User: The target is bacterial L-rhamnose mutarotase: MKRIGMVIGLRDEHEAEYRRLHAGEGVRDLLAQANIRNFTIYLTRFPDGQLYEFAHYEYVGADYEGDMARLAAHPRNIEWLKMCDPMQVPLPGSDGWTVMEEVYHND

The starting nanobody, numbered sequentially, is: QGQLVESGGGLVQPGGSLRLSCADAGDSFSRSAMAWYRQAPGKERELVARISSSGSTKYADFVKGRFTISRDNAKSTLYLQMNSLKPEDTAMYYCARLPRNFPWRAYWGQGTRVTVSA

A model of the two together, with the target as the first chain:
């Protein structure tokens, strides 16, 4: 099992649309087919005034690279990410999500 | 953010060879994993070959032994040497930059067309 934690900013003017898109079906079936589980996004505003997304997911498959390569090329996933990309604000020095280091896990 | 520009496609006879190139105008090439994908008409886009930032390679079963992926970090360029080409290799070939730890989000070039026919 792989556990991934990552962070990105969210543009205030896109918050409502972002929430609406993620309340629907989106690409939930594609994530499950790629052996991704418990994909969770948390949203909070930091004291700097910026809204941040903190995401977590687990991978439970046997071939992470193969599963991710197939997901990356899926036309519905490509279109979904095109919708979400302009709503997000990468951290300085990043051109997308920033992966966080796992420092604690308790079953 | 750099753009990925593929070149080197064309028309070739069965058994022939082509060398595809992908230039990355950005400054993150040497730190990124890179890949070639292809898409034939009416089919899903599929992985052909992948190369890590350190040069470790992986190939799809259908192309292993005929194609070689390589990279030149000094020129920020990805290559695919394709030998013993067959008509079933006819497709649009795409360069992709792969983010670390969530490679389900690829950044794509526009593609270069390869046609293999007599």
């Amino acid at each position: 099992m792989k556990r991934i934690g990552m962070v990105i900013g969210l543009r205030d003017e896109h918050e409502a649309e972002y929430r609406r898109l993620h309340a629907g079906e989106g690409v939930r079936d594609l994530l499950a087919q790629a052996n991704i589980r418990n994909f969770t996004i948390y949203l909070t505003r930091f004291p700097d005034g910026q809204l941040y997304e903190f995401a977590h997911y687990e991978y439970v498959g046997a071939d992470y690279e193969g599963d991710m390569a197939r997901l990356a090329a899926h036309p519905r996933n490509i279109e979904w990410l095109k919708m979400c990309d302009p709503m997000q604000v990468p951290l300085p020095g990043s051109d997308g999500w920033t992966v966080m280091e796992e420092v604690y896990h308790n079953d | 953010q750099g753009q990925l520009v593929e070149s080197g496609g064309g028309l070739v006879q069965p058994g022939g060879s082509l060398r595809l190139s992908c230039a990355d105008a950005g400054d993150s090439f040497s730190r990124s994993a890179m890949a070639w994908y292809r898409q034939a008409p009416g089919k899903e886009r599929e992985l052909v070959a992948r190369i890590s930032s350190s040069g470790s390679t992986k190939y799809a079963d259908f192309v292993k032994g005929r194609f070689t992926i390589s990279r030149d970090n000094a020129k920020s360029t990805l290559y695919l040497q394709m030998n013993s080409l067959k008509p079933e290799d006819t497709a649009m070939y795409y360069c992709a930059r792969l983010p670390r730890n969530f490679p389900w989000r690829a950044y794509w070039g526009q593609g270069t067309r390869v046609t293999v026919s007599a």

Advisor: All structures and binding effects discussed here are predictions, not measurements.

User: Does N to S at position 101, in CDR3, make this a better or a worse binder?

Advisor: Neither; predicted binding stays comparable, so N101 stays. N101 rests against target V99, and its backbone hydrogen-bonds to target Y57 and Y64. Serine keeps the V99 contact but trades those bonds for packing and a hydrogen bond at target W97. With small shifts nearby, the exchange appears to even out.

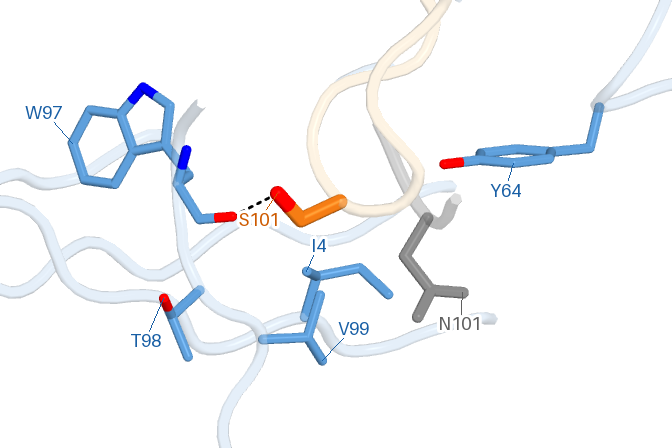
N to S at position 101, with the old side chain gray, the new one orange, and target residues including Y64, W97 and V99 blue. Only one of the repeated predictions is pictured each time, with dashes for its possible hydrogen bonds; the text follows the consensus of the predictions, so the two can differ.

User: Is F to Y at position 102, in CDR3, likely to make the binder stickier?

Advisor: Yes, it is predicted to be stickier, and this candidate becomes the baseline. Both rings lie against target M6, W97 and V99, but tyrosine adds a hydrogen bond to the W97 backbone. That bond probably explains the gain, which comes despite a lost salt bridge between binder K58 and target E65.

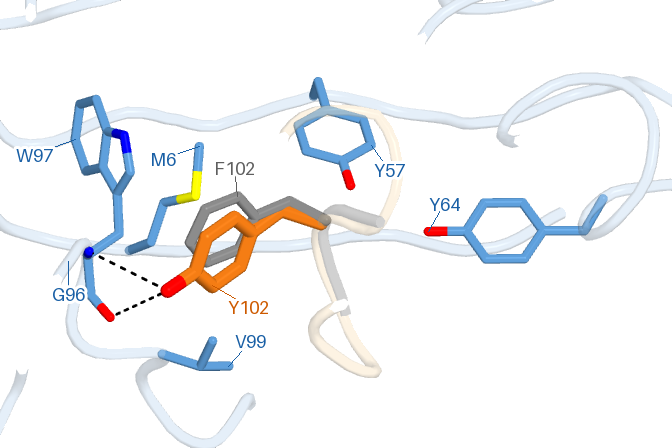
F to Y at position 102, beside target M6, W97 and V99.

User: Is Y to W at position 102 likely to harm binding?

Advisor: Yes, it is predicted to be harmful. Tryptophan touches target G96 and W97 but gives up M6, V99 and the hydrogen bond. Binder N101 and W104 also lose contacts with target Y57, suggesting that the larger ring unsettles the loop.

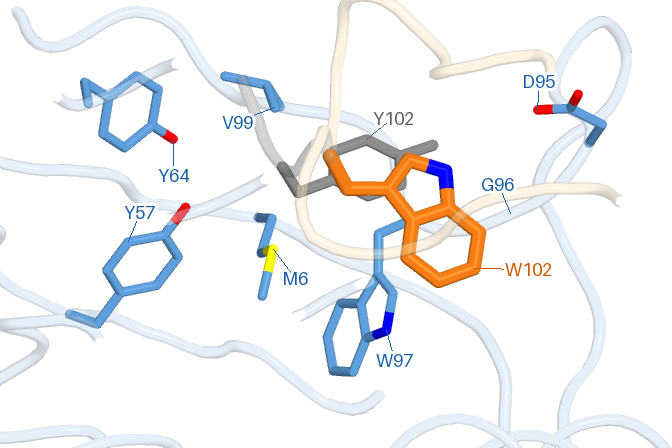
Y to W at position 102, beside target M6, G96, W97 and V99.

User: Where does Y to H at position 102 land relative to the baseline?

Advisor: Below it, in the predictions. Histidine only grazes target W97, and the neighboring binder residues lose the same contacts as with tryptophan. Its smaller, more polar ring seems a poor match for this hydrophobic patch, so Y102 stays.

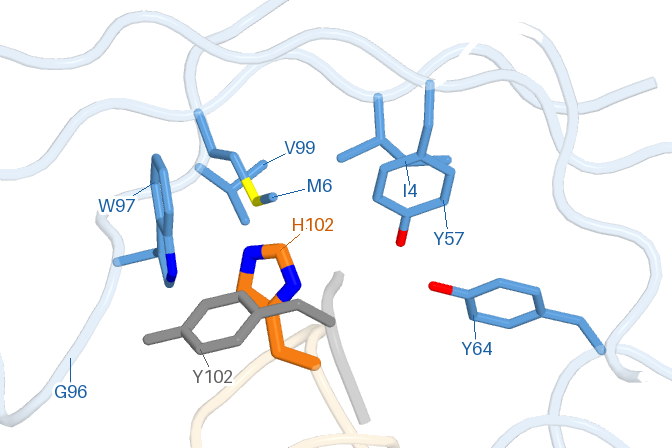
Y to H at position 102, near target M6, W97 and V99.

User: Does R to E at position 100, in CDR3, give a better or a worse binder?

Advisor: A better one, as modelled, and the mutation is carried forward. Arginine only brushes target Y64, and glutamate has no lasting target contact, so the contacts do not explain the gain. The charge reversal might affect overall electrostatics or the loop's shape.

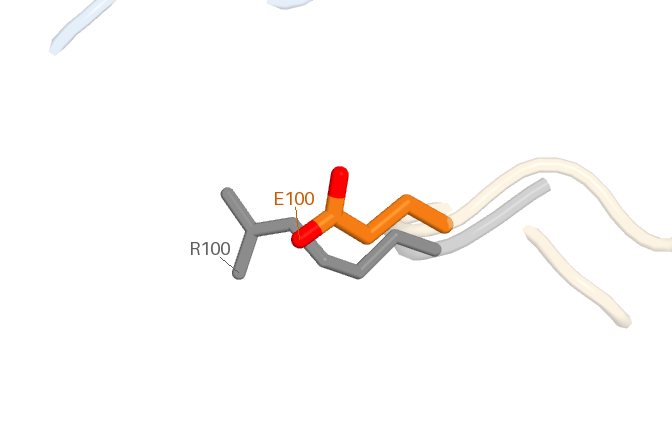
R to E at position 100, with no target residue close enough to draw.

User: Is N to Y at position 101 likely to make the binder stickier?

Advisor: No, predicted binding is about the same, and N101 stays. Either residue sits against target I4 and V99 and bonds through its backbone to target Y57. The ring adds bulk without finding a new partner.

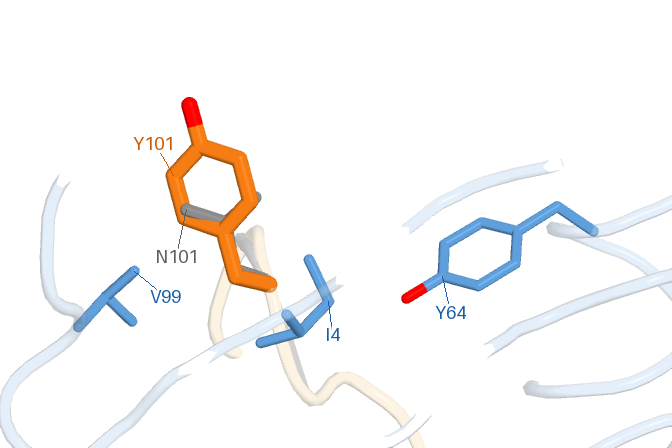
N to Y at position 101, beside target I4, Y64 and V99.

User: Is Y to M at position 102 likely to be harmful?

Advisor: Yes, the predicted loss is large, so tyrosine stays. Methionine retains only the packing against target W97, while binder W104 loses its packing against target F39 and Y57. A flexible hydrophobic chain apparently cannot replace a rigid ring tipped with a hydroxyl.

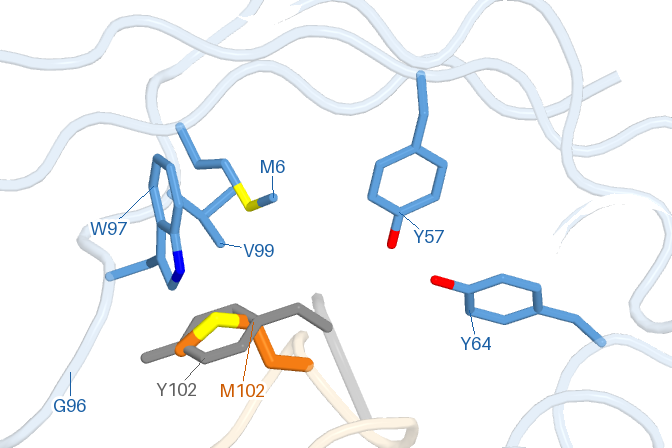
Y to M at position 102, near target M6, W97 and V99.

User: Where does A to L at position 33, in CDR1, land?

Advisor: Above the baseline in predicted binding, so it joins Y102 and E100. Alanine makes no consistent contact, whereas leucine reaches target E65. Binder R50 gains a salt bridge to target D63, and binder E44 and L98 meet target P75 and A69, respectively, although binder R45 leaves target A73. The longer side chain may fill a gap and help the surrounding surface settle.

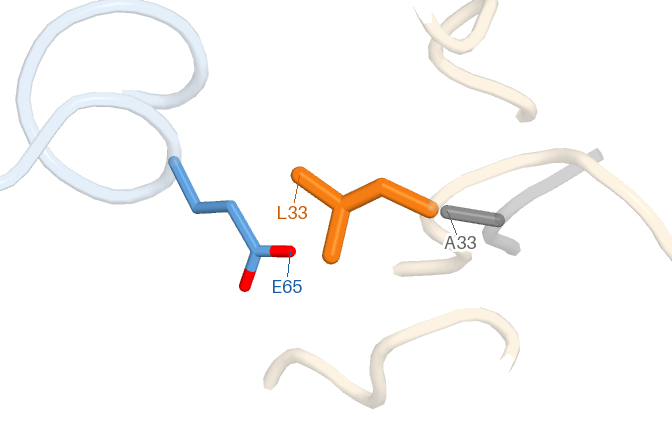
A to L at position 33, beside target E65.

User: Is the binder better or worse with N to D at position 101?

Advisor: Neither; it is computed to be comparable, and N101 is kept. Aspartate preserves the packing against target I4 and V99 and the bonds to target Y57 and Y64. Those bonds use the binder's backbone, which may help explain why the side chain matters little.

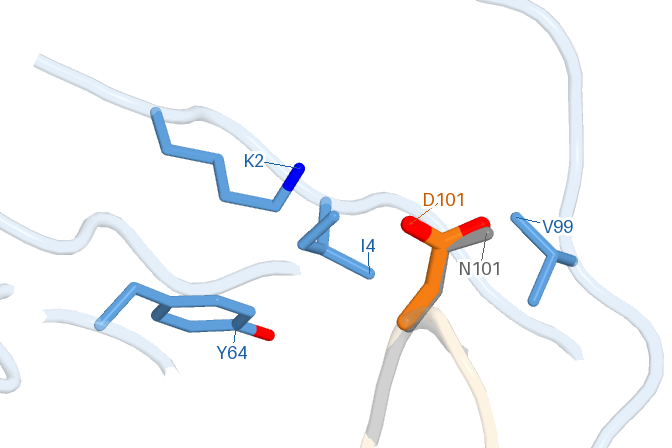
N to D at position 101, near target K2, I4, Y64 and V99.

User: Would S to R at position 52, in CDR2, make the binder stickier?

Advisor: No, it is expected to be less sticky, so serine stays. Serine hardly reaches target E65, while arginine forms a salt bridge with it. However, binder L33, E44 and L47 lose their packing against the target. With binder R50 already pairing with E65, another arginine may crowd the site.

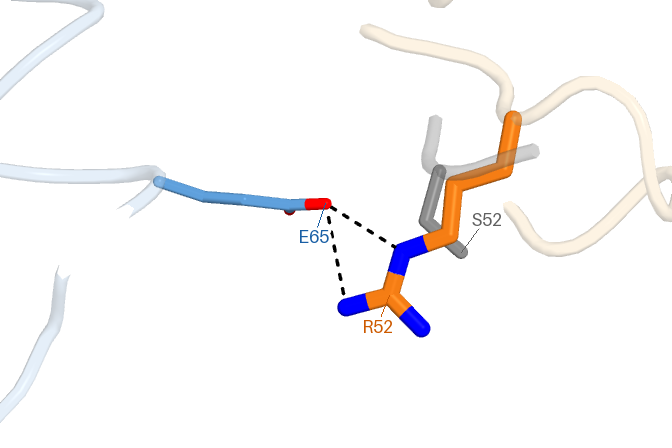
S to R at position 52, beside target E65.

User: Is R to K at position 50, also in CDR2, likely to hurt?

Advisor: Yes, predicted binding is far worse, and R50 stays. Arginine bridges target D63 and E65, while lysine pairs only with E65. Binder Y37 also loses its hydrogen bond to the target A69 backbone, and binder L33 and E44 lose their packing. Charge alone seems insufficient: arginine's broad guanidinium group can span neighboring acids more readily than lysine's amine.

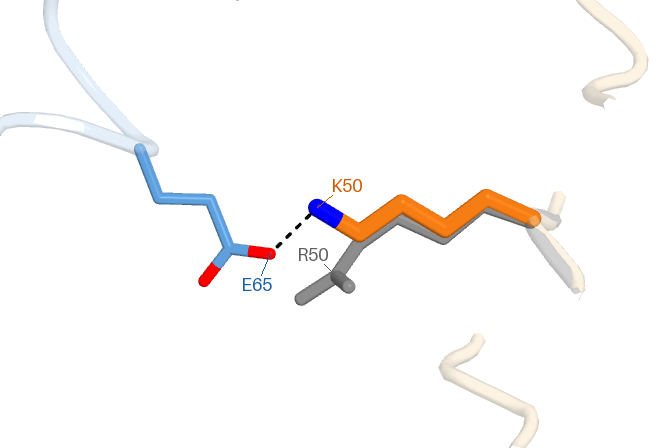
R to K at position 50, beside target E65, with the old binder laid onto the new pose.

User: Where does W to I at position 104, in CDR3, land?

Advisor: Far below the baseline, as predicted. Tryptophan nestles among target M6, F39, Y57, M68, L71 and L81 and hydrogen-bonds to Y57. Isoleucine keeps M68, L71 and a backbone bond to target N77, and picks up target I36, but loses the rest. It is probably too small to fill this pocket.

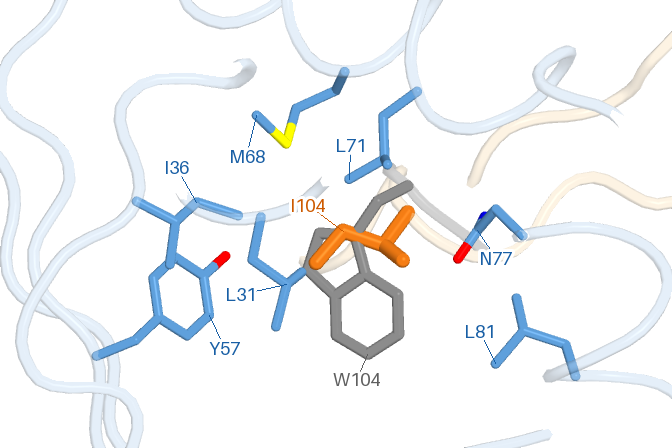
W to I at position 104, among target I36, Y57, M68, L71 and L81.

User: Does P to L at position 103, in CDR3, make a better or a worse binder?

Advisor: A much worse one, by prediction, so proline stays. Leucine keeps proline's contacts with target Y64 and M68 and even adds E65, but binder N101 loses its contacts with target I4 and Y57. Proline restricts the backbone, so its value may lie in shaping the loop between binder Y102 and W104.

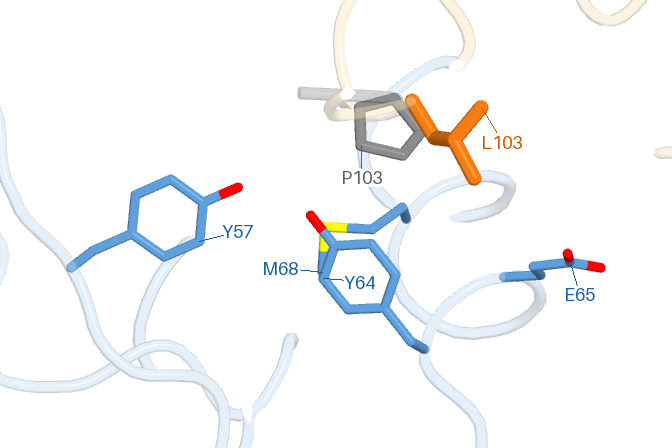
P to L at position 103, beside target Y64, E65 and M68.

User: Is Y to T at position 102 likely to make the binder stickier?

Advisor: No, it is modelled as less sticky, and tyrosine remains. Threonine only skims target M6, W97 and V99 and lacks the bond to the W97 backbone, while binder N101 loses its backbone bonds. Threonine has a hydroxyl too, but presumably cannot extend it far enough.

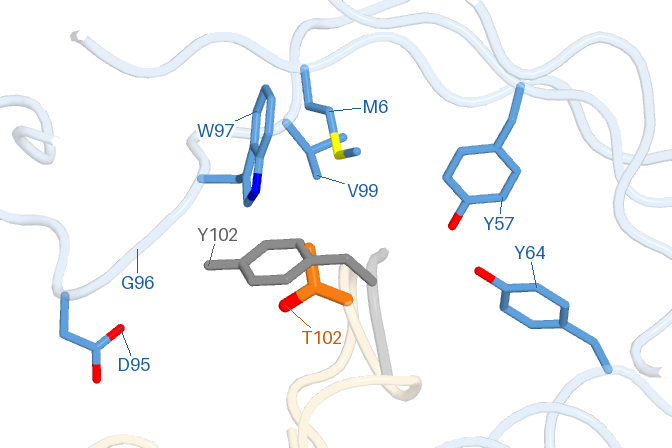
Y to T at position 102, near target M6, W97 and V99.

User: Is W to Y at position 104 likely to harm binding?

Advisor: No, it is predicted to be neutral, and the baseline keeps W104. Tyrosine holds on to target F39, Y57, M68, L71 and N77, though it gives up M6, L81 and the hydrogen bond to Y57. Set beside isoleucine, this suggests that an aromatic ring reaching F39 and Y57 matters more than that bond.

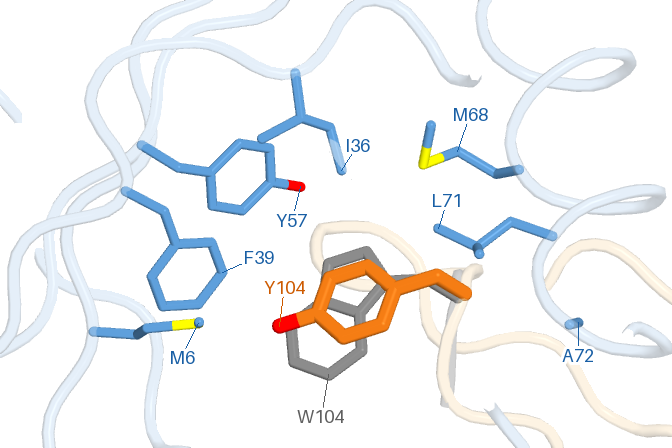
W to Y at position 104, among target F39, Y57, M68 and L71.

User: Where does S to A at position 28, in CDR1, land?

Advisor: On par in the predictions, so serine stays. Neither residue makes lasting contact with the target, so removing the hydroxyl appears to cost nothing.

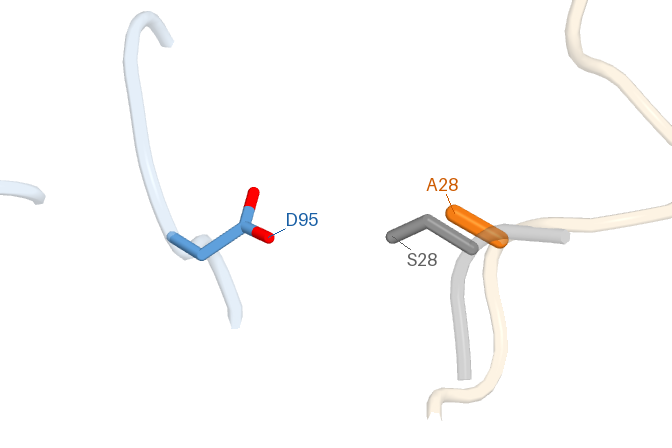
S to A at position 28, near target D95.

User: Does Y to I at position 107, in CDR3, give a better or a worse binder?

Advisor: A far worse one, as computed, and it is not kept. Tyrosine leans on target D95 and hydrogen-bonds to its backbone, whereas the shorter, nonpolar isoleucine does neither. Binder Y102 also loses target V99, and binder W104 loses target M6, so Y107 may help position the whole loop.

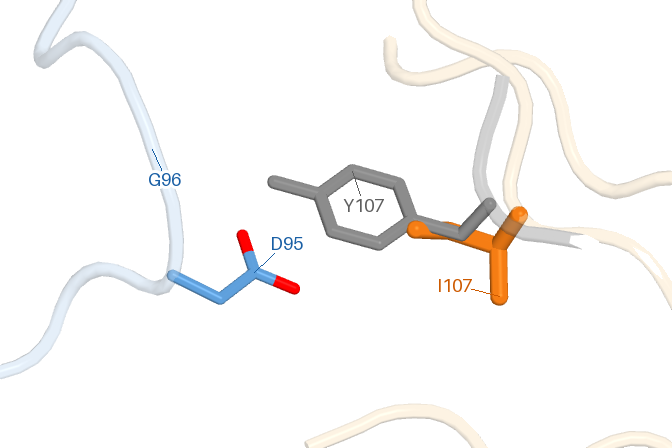
Y to I at position 107, near target D95 and G96.

User: Which candidate is best overall?

Advisor: The one combining A to L at position 33, R to E at position 100 and F to Y at position 102. It is predicted to bind far better than the start, with a confidently modelled interface.

Its sequence is: QGQLVESGGGLVQPGGSLRLSCADAGDSFSRSLMAWYRQAPGKERELVARISSSGSTKYADFVKGRFTISRDNAKSTLYLQMNSLKPEDTAMYYCARLPENYPWRAYWGQGTRVTVSA

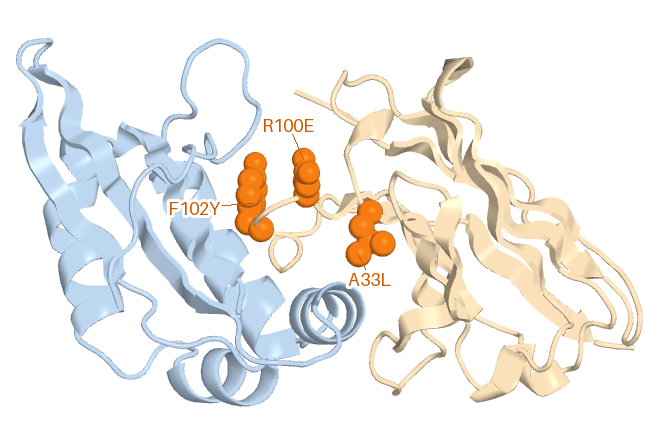
The final complex, with the target pale blue, the binder pale orange and the side chains that differ from the start as orange spheres.

User: What does this target want from a binder?

Advisor: The predictions favor a CDR3 with well-fitted rings: tyrosine at 102 against target M6, W97 and V99, proline at 103, tryptophan or tyrosine at 104 in the pocket around target F39 and Y57, and tyrosine at 107 against target D95.

Around that core, they favor arginine at 50 for target D63 and E65, leucine at 33, and glutamate over arginine at 100. Binder R97 and R105 pair with target D95 and D85, and framework residues cover target A69, A73 and P75, though no mutation tests these directly. Binder positions 28 and 101 tolerate the replacements tried.

The predictions disfavor a larger, smaller or more flexible residue at 102, aliphatic replacements at 103, 104 or 107, lysine at 50 and arginine at 52. Preserving a charge or adding a salt bridge does not appear to be enough when the surrounding fit suffers.